# Editing a minibinder against Giardia nicotinamidase

The target is nicotinamidase from Giardia, possibly a single domain of it: MAALLIIDMQIDFCKGGALGINDGAEVIPFINQLRQSRHYDMVVITQDWHPPHHCSFASRYNKQPFTPYGDHDYLWPDHCVQDTPGAQLHPDLVVEKTDVRIRKGTKVDLDAYSCFGGTKLAQFLREHHIKTCDIVGLAFDFCVRYSAIDARREGFEVRVFREGSRPVDKDAVDIVIKELTELGVRVE

The starting design is a minibinder of 67 residues: MKRFRYTIDVYFMDDDEEDLEDLLEVLEDFKEKLEEFIEEDDSDKQYYPFESKNGTQYIIHVKREEV

Predicted structure:
Amino acid sequence: MAALLIIDMQIDFCKGGALGINDGAEVIPFINQLRQSRHYDMVVITQDWHPPHHCSFASRYNKQPFTPYGDHDYLWPDHCVQDTPGAQLHPDLVVEKTDVRIRKGTKVDLDAYSCFGGTKLAQFLREHHIKTCDIVGLAFDFCVRYSAIDARREGFEVRVFREGSRPVDKDAVDIVIKELTELGVRVE
Amino acid sequence: MKRFRYTIDVYFMDDDEEDLEDLLEVLEDFKEKLEEFIEEDDSDKQYYPFESKNGTQYIIHVKREEV
């Protein structure tokens, strides 16, 4: 059985958002068509859902966003804060009542890019007899990348659709594709 | 006479230790969602995300079957 994982299609990750990717919303027509044109036994929609002062936020440490700090590769602007407009799914994304909604980064001191990090999503998918994960959403070089890696390490067959994702850093794309391909992820 | 089976599965989605008071709080919040599910009758299954006051994430799956 196959699942579609739609990663963090939220207002704050699109143009004008707190951690916006200018062309991030351009993936939405592809994602909406993909879920209709292919058979998926389950659609999982993830959201970053951070409390105030989350450990990923530069403001927590009185530091500038987009800088390394401690064990963090990057500190971020405040983004996807619980119950704010920026944390909501983009309104153009098709969502069905039968879709599974997963929130991540909900604990103030726990950070994870992967939708598997700090969650029982892998066990949940196995209990529903999922063997294949198709992955789309934002960002290709962060949450999508690390979700694909974790899904592969958990033993799922994994495919990432490039047309269904956008990077924060365009220069990272080829390196990420190489990394994913070496782990047995299909990047199409 | 029609008979329906409602199945409610509660998934603990975090690696946190299970807490009964936490679960009972989530179930109180779920009651309203269950009432909506029964009344709206536009789907035979739905997943509901919940977050407890402790920040623990739950998914509640509701399924209705005519049996």
């Amino acid at each position: 059985m196959a699942a579609l994982l739609i990663i963090d299609m939220q207002i704050d990750f699109c143009k004008g958002g707190a951690l916006g990717i200018n062309d991030g919303a351009e993936v939405i027509p592809f994602i909406n068509q993909l879920r209709q044109s292919r058979h998926y036994d389950m659609v999982v929609i993830t959201q970053d859902w951070h409390p105030p002062h989350h450990c990923s936020f530069a403001s927590r440490y009185n530091k500038q966003p987009f800088t390394p700090y401690g064990d963090h590769d990057y500190l971020w602007p405040d983004h996807c804060v619980q119950d704010t407009p920026g944390a909501q799914l983009h309104p153009d994304l098709v969502v069905e009542k039968t879709d599974v909604r997963i929130r991540k980064g909900t604990k103030v001191d726990l950070d994870a890019y992967s939708c598997f990090g700090g969650t029982k999503l892998a066990q949940f998918l196995r209990e529903h007899h999922i063997k294949t994960c198709d992955i789309v959403g934002l960002a290709f070089d962060f949450c999508v990348r690390y979700s694909a890696i974790d899904a592969r390490r958990e033993g799922f067959e994994v495919r990432v659709f490039r047309e269904g994702s956008r990077p924060v850093d365009k220069d990272a794309v080829d390196i990420v594709i190489k990394e994913l391909t070496e782990l047995g992820v299909r990047v199409e | 006479m029609k008979r329906f089976r409602y199945t409610i599965d509660v998934y603990f989605m975090d690696d946190d230790e299970e807490d009964l008071e936490d679960l009972l709080e989530v179930l109180e919040d779920f009651k309203e969602k269950l009432e909506e599910f029964i009344e709206e009758d536009d789907s035979d299954k739905q997943y509901y995300p919940f977050e407890s006051k402790n920040g623990t994430q739950y998914i509640i799956h509701v399924k209705r079957e005519e049996v």

The site combines a target strand (V100 to R103), a helix bearing K120, F124 and H128, and loops that include K97, T98 and K107. Binder residues Y11, M13, Y47 and I59 gather around F124, while binder D16, E40 and D42 form salt bridges with the loop lysines.

Every structure and every effect on binding described here is predicted by computation, not measured. Each round edits the best design so far, called the reference, and is compared with it. Edits are always in the binder, and residues numbered above 67 always belong to the target.

## Round 1: Q57D

Q57, on the binder's third strand, lies against target R103 and hydrogen-bonds to its backbone. What happens if it becomes aspartate?

Predicted affinity falls, so Q57 stays. D57 bonds to T106 instead, and binder Y47 loses contact with H128. An acid near arginine looks attractive, but this one is probably too short to reproduce glutamine's backbone bond.

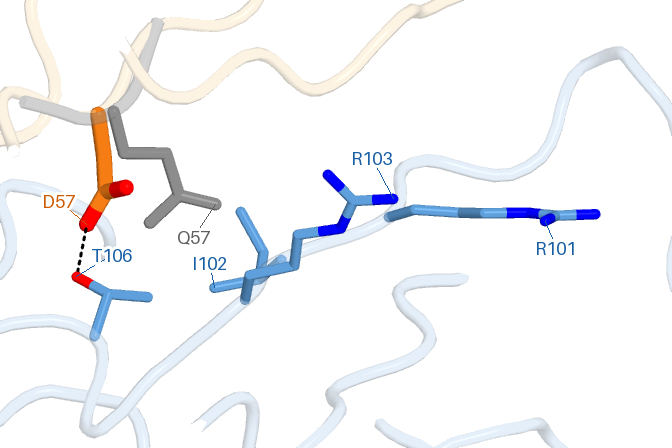
Q57D is shown with the old side chain in gray, the new one in orange, and target R101, I102, R103 and T106 in blue. Throughout, dashed lines are the polar contacts of just the one model drawn; the discussion ignores those that don't recur across predictions.

## Round 2: P49Q

Binder P49, in the second strand, rests on target R101. How does glutamine fare in its place?

The edit is predicted to boost binding and enters the reference. Q49 touches both R101 and R103, although Y47 again leaves H128. The longer reach may explain the gain, and glutamine also generally suits a strand better than proline does.

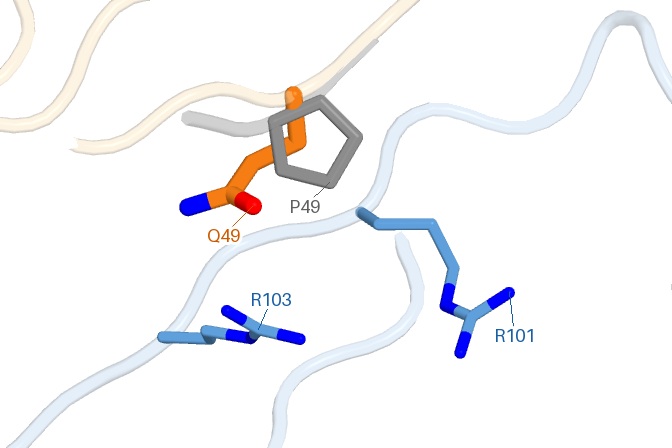
P49Q appears beside target R101 and R103.

## Round 3: D14P and E51L

Binder D14, in a loop, forms a salt bridge with target K107, and E51, in the second strand, forms one with R103. What comes of replacing them with proline and leucine?

The design is predicted to bind worse, and neither edit is kept. Both bridges vanish: P14 only grazes the target, and L51 lies on T106. Binder M13 also loses its backbone bond to K120. Lost charge pairing is a plausible cause, though the cost cannot be assigned to either edit.

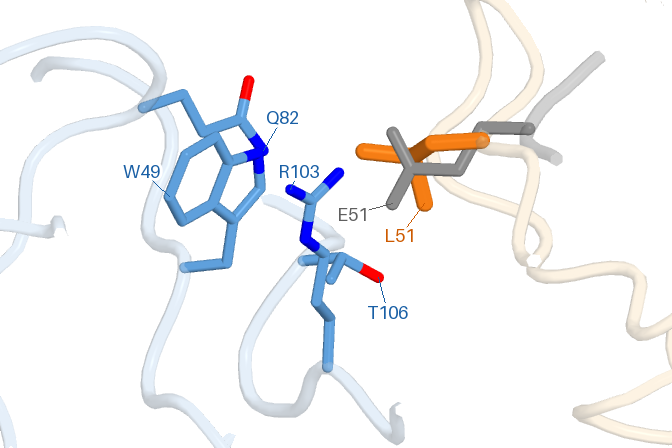
E51L is drawn with target W49, Q82, R103 and T106.

## Round 4: Y11V and D42G

Y11, on the first strand, sits against target F124 and H128, while binder loop residue D42 pairs with K97. How does the design respond to valine and glycine at these positions?

Predicted affinity falls sharply, and the reference stands. V11 scarcely reaches F124, G42 has no lasting contact, and binder K45 leaves T98. The missing ring, the missing salt bridge or both could be responsible.

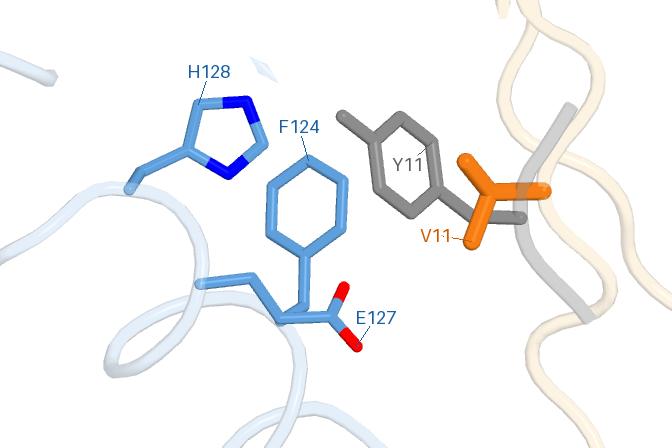
Y11V is shown near target F124, E127 and H128.

## Round 5: Y11L and N54D

Suppose Y11, the partner of F124 and H128, becomes leucine, and binder N54, a loop residue that skims K107, becomes aspartate. What follows?

The pair is strongly disfavored by the calculation and is dropped. L11 contacts F124 but not H128, D54 still only skims K107, and binder K45 and G55 lose contacts. Two large losses now share the removal of Y11, which suggests that its ring matters, although neither round isolates it.

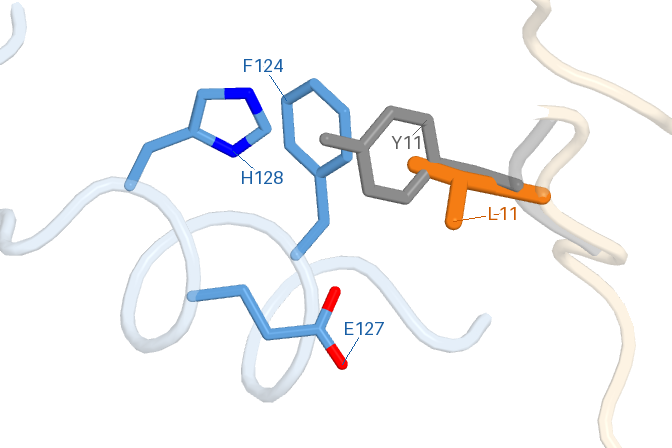
Y11L is shown with target F124, E127 and H128.

## Round 6: Q46A

Q46, in the second strand, leans on target K97. What does trimming it to alanine do?

It is predicted to strengthen binding, and the reference now carries A46. Alanine itself hardly touches K97, but neighboring Y47 gains a backbone-to-backbone hydrogen bond with K97 and contact with T98, while G55 loses its bond to K107. A smaller side chain may let the two backbones approach each other.

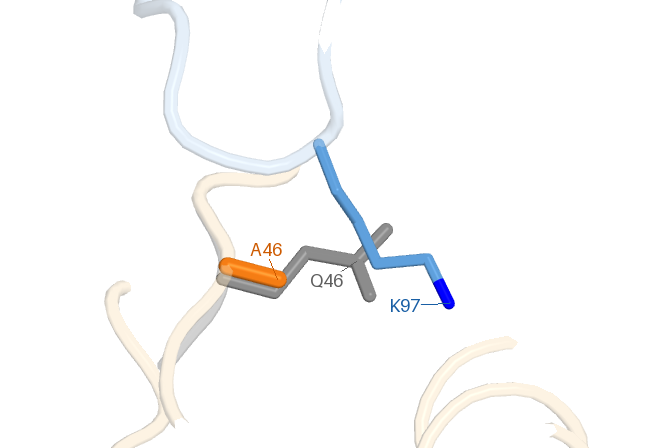
Q46A appears next to target K97.

## Round 7: F12D

F12, on the first strand, only brushes target K120. Does an aspartate here make a difference?

Predicted affinity is about the same, and F12 is retained. D12 also just brushes K120, so placing an acid near a lysine does not guarantee a salt bridge.

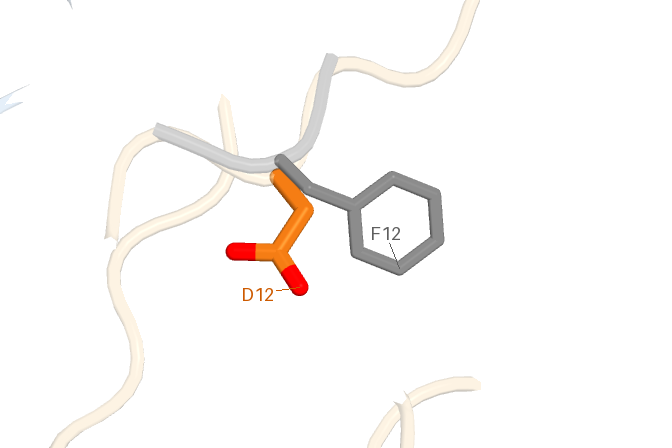
F12D is shown with no target residue close enough to draw.

## Round 8: Q49N and E51Y

In the current reference, binder Q49 touches R101 and R103 and hydrogen-bonds to the latter, while E51 only grazes target W49 and T106. What do asparagine at 49 and tyrosine at 51 bring?

Together they are predicted to diminish binding and are set aside. N49 bonds to the backbone of R101 but no longer reaches R103. Y51 lies on R103, while Q57 stops packing there and I59 leaves I102. The new contacts apparently do not repay those lost.

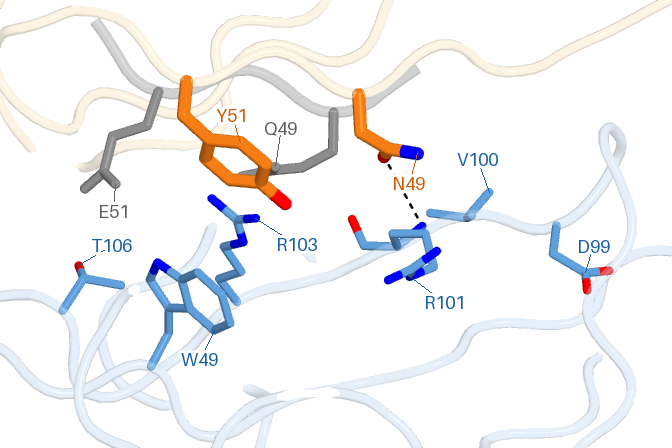
Q49N and E51Y are drawn with target residues including W49, R101, R103 and T106.

## Round 9: D15Y and G55A

Binder D15, in a loop, makes slight contact with K120, as G55, in the third strand, does with K107. What if they grow into tyrosine and alanine?

The calculation shows no clear preference, so the reference holds. Y15 spreads over G118, T119 and K120, and the backbone of A55 bonds to K107, but Q49 loses its bond to R103. The gains and the loss may offset each other.

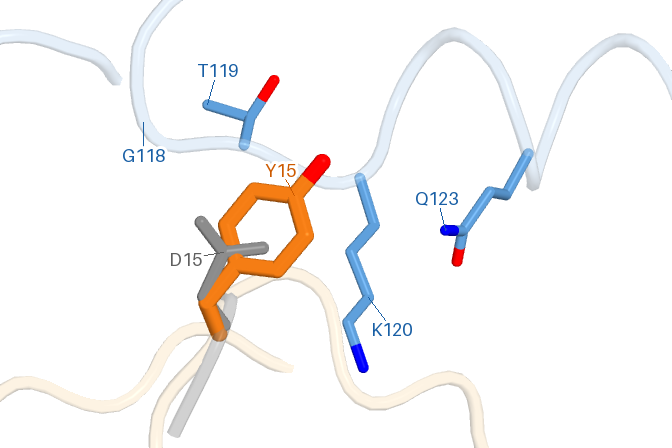
D15Y is shown with target G118, T119, K120 and Q123.

## Round 10: K45L and E51D

On the second strand, K45 rests on target T98, and E51 lightly touches target W49 and T106. How do leucine at 45 and aspartate at 51 compare?

Predicted affinity rises, and both edits are carried forward. L45 keeps the T98 contact, and D51 forms a salt bridge with R103. Binder S43 also meets K97, and G55 regains its bond to K107. The bridge may help, as may removing a positive charge near K97, but their shares are unknown.

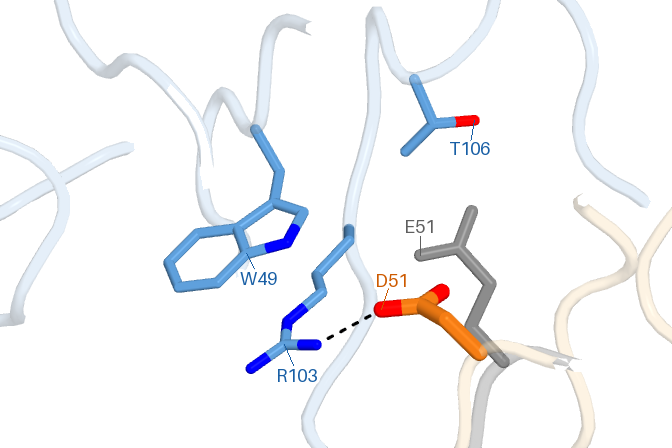
E51D appears with target W49, R103 and T106.

## Round 11: F12P and H61K

F12 still only brushes K120, and H61, on the third strand, has no steady partner on the target. What is the effect of proline at 12 with lysine at 61?

This design is predicted to bind better and becomes the reference. K61 hydrogen-bonds to H128, P12 remains marginal to the interface, and D14 loses its bridge to K107. Lysine's reach offers one explanation, but proline could also contribute by stiffening the backbone.

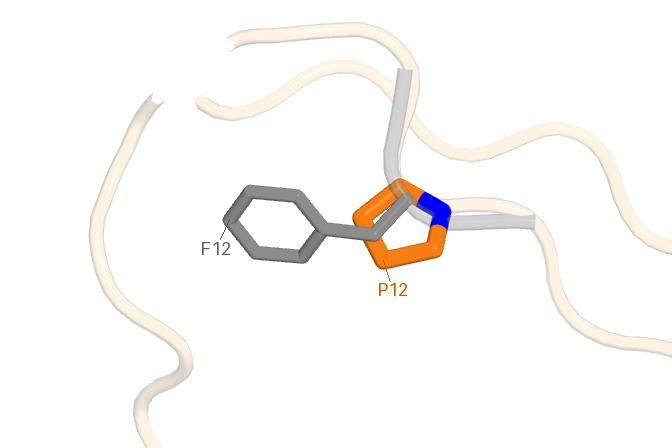
F12P is shown without target residues, as none is near enough.

## Round 12: D41E

Binder loop residue D41 makes no lasting target contact. Does lengthening it to glutamate matter?

Predicted binding hardly moves, and the edit is not adopted. E41 finds no partner either. The D14 bond to K120 and the S43 contact with K97 disappear, which suggests that they contribute little.

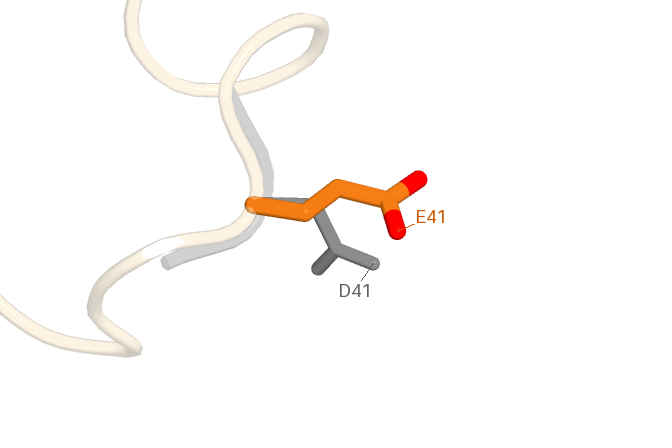
D41E is drawn with no target residue nearby.

## Round 13: Y47R

Y47, in the second strand, shares a backbone bond with K97 and lies against T98, D99, V100 and F124. How does arginine do here?

The edit is predicted to weaken binding, so tyrosine stays. R47 keeps the K97 bond, still touches D99 and V100, and bonds to the backbone of T98, but it loses F124. A charged group is probably a poor substitute for a ring beside this hydrophobic patch.

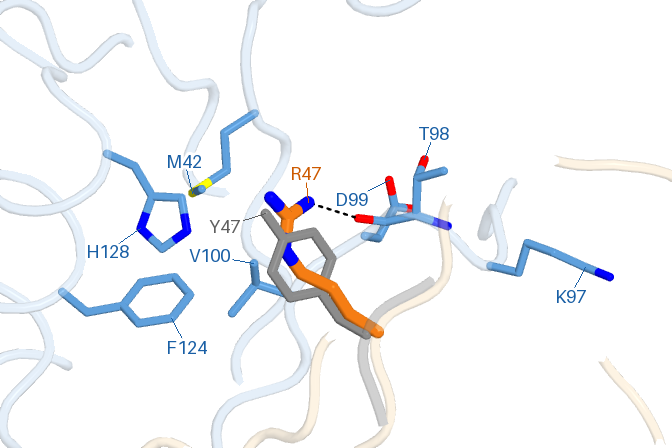
Y47R is shown among target residues including K97, T98, D99, V100 and F124.

## Round 14: E35K

E35, on the binder's helix, has no steady contact with the target. What does reversing its charge with lysine do?

Predicted affinity stays level, and the reference is unchanged. K35 does not engage the target and no other contact shifts, so the position is probably too remote to matter.

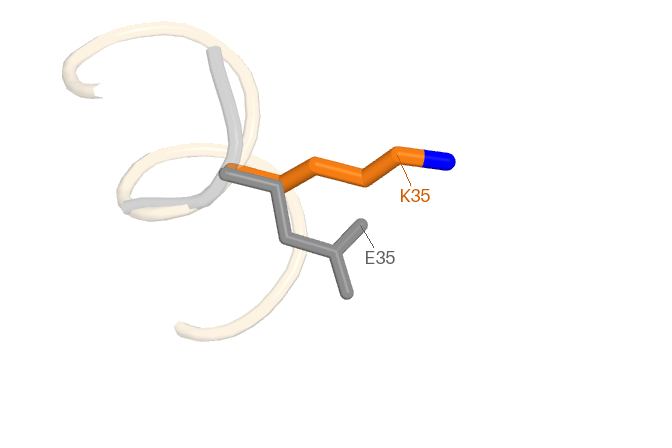
E35K appears with no target residue in drawing range.

## Round 15: I59W

I59, on the third strand, sits against target F124. What happens when tryptophan takes its place?

Binding is predicted to weaken greatly, and I59 is kept. W59 touches V100, R101, I102, L121 and F124 and bonds to the backbone of R101. However, Y11 loses H128, M13 loses F124 and S43 loses K97. The bulky ring seems to win its contacts by displacing other parts of the binder.

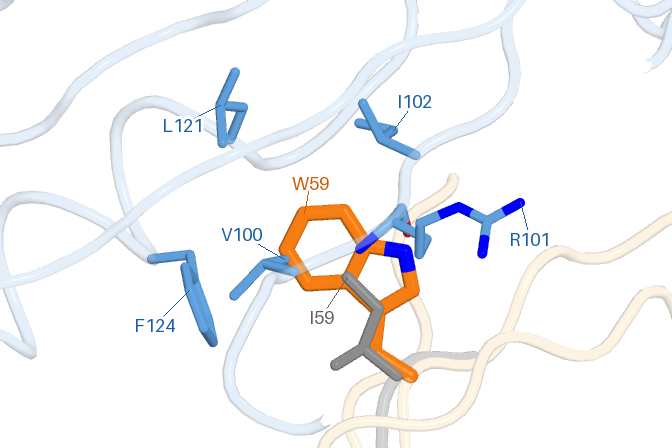
I59W is drawn with target V100, R101, I102, L121 and F124.

## Round 16: Q57I

Q57 still lies along target R103 and bonds to its backbone. How does isoleucine, a common strand residue, compare?

It is disfavored by the calculation and discarded. I57 barely reaches R103 and T106, and its side chain cannot form hydrogen bonds. As with aspartate, the likely cost is the loss of glutamine's hold on R103.

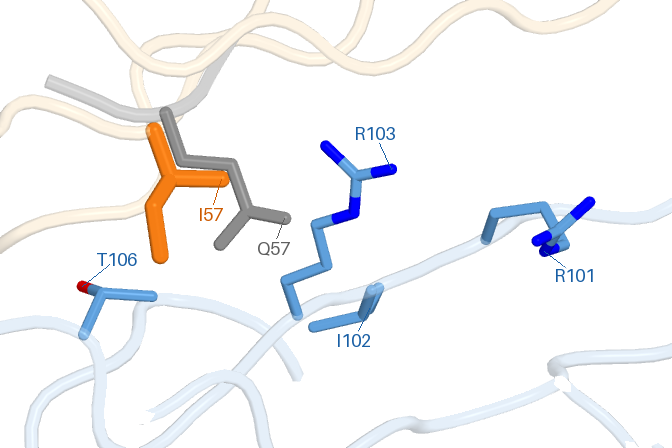
Q57I is shown beside target R101, I102, R103 and T106.

## Round 17: L34F and E35K

Neither L34 nor E35, both on the binder's helix, steadily touches the target. What changes with phenylalanine and lysine there?

The design is predicted to bind about as well as the reference, which stays. Both new side chains remain off the interface, and the D14 bond to K120 again goes at no evident cost.

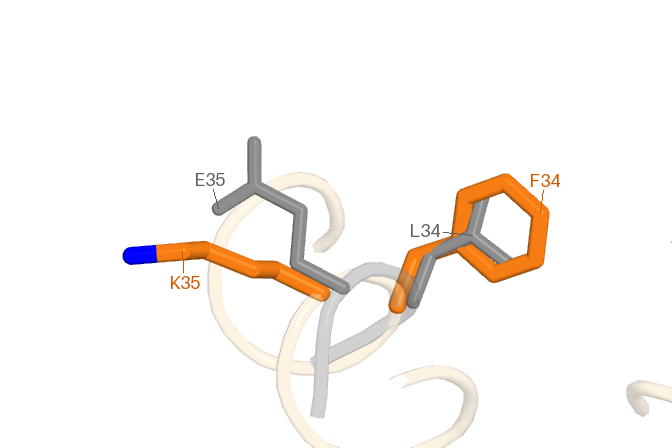
L34F and E35K are shown with no target residue close by.

## Round 18: R3N and L20I

Binder R3, on the first strand, and L20, on the helix, lack stable target contacts. Do asparagine and isoleucine alter the picture?

Predicted affinity is essentially unchanged, and neither edit is kept. Neither new residue engages the target. M13 stops packing on K120 and D14 loses its bond there, apparently with little consequence.

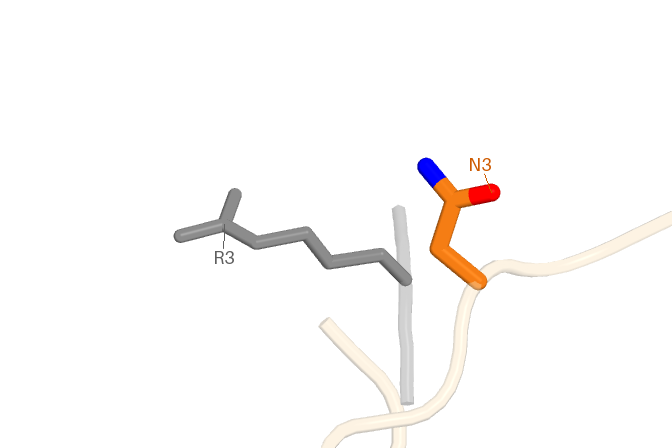
R3N is drawn with no target residue near enough to include.

## The resulting design

The best design is the reference from round 11, which carries F12P, K45L, Q46A, P49Q, E51D and H61K. It is predicted to bind far better than the start, and its interface is modelled with confidence.

Its sequence is: MKRFRYTIDVYPMDDDEEDLEDLLEVLEDFKEKLEEFIEEDDSDLAYYQFDSKNGTQYIIKVKREEV

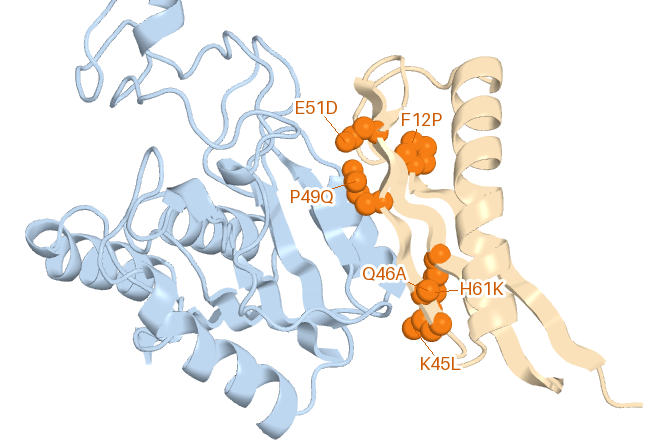
The whole final complex shows the target in pale blue and the binder in pale orange, with side chains that differ from the start as orange spheres.

## What this target wants from a binder

The predictions favor a fitted hydrophobic cluster around target F124, with tyrosines at binder positions 11 and 47, methionine at 13 and the moderately sized isoleucine at 59. Along target R101 and R103 they favor glutamines at 49 and 57, long enough to both pack and hydrogen-bond. Near K97 they favor a small residue at 46, which appears to permit backbone pairing.

Around this core, acids at 16, 40, 42 and 51 meet target K107, K97 and R103. D51 is favored together with L45, and K61, which reaches H128, together with P12, so none of these four has individual support.

The calculations argue against aliphatic replacements at 11, arginine at 47, tryptophan at 59, and residues at 57 that give up the R103 backbone bond. Paired edits also suggest caution in removing the acids at 42 and 51. An added contact is a poor bargain, in these predictions, when it costs the existing fit around F124 or R103.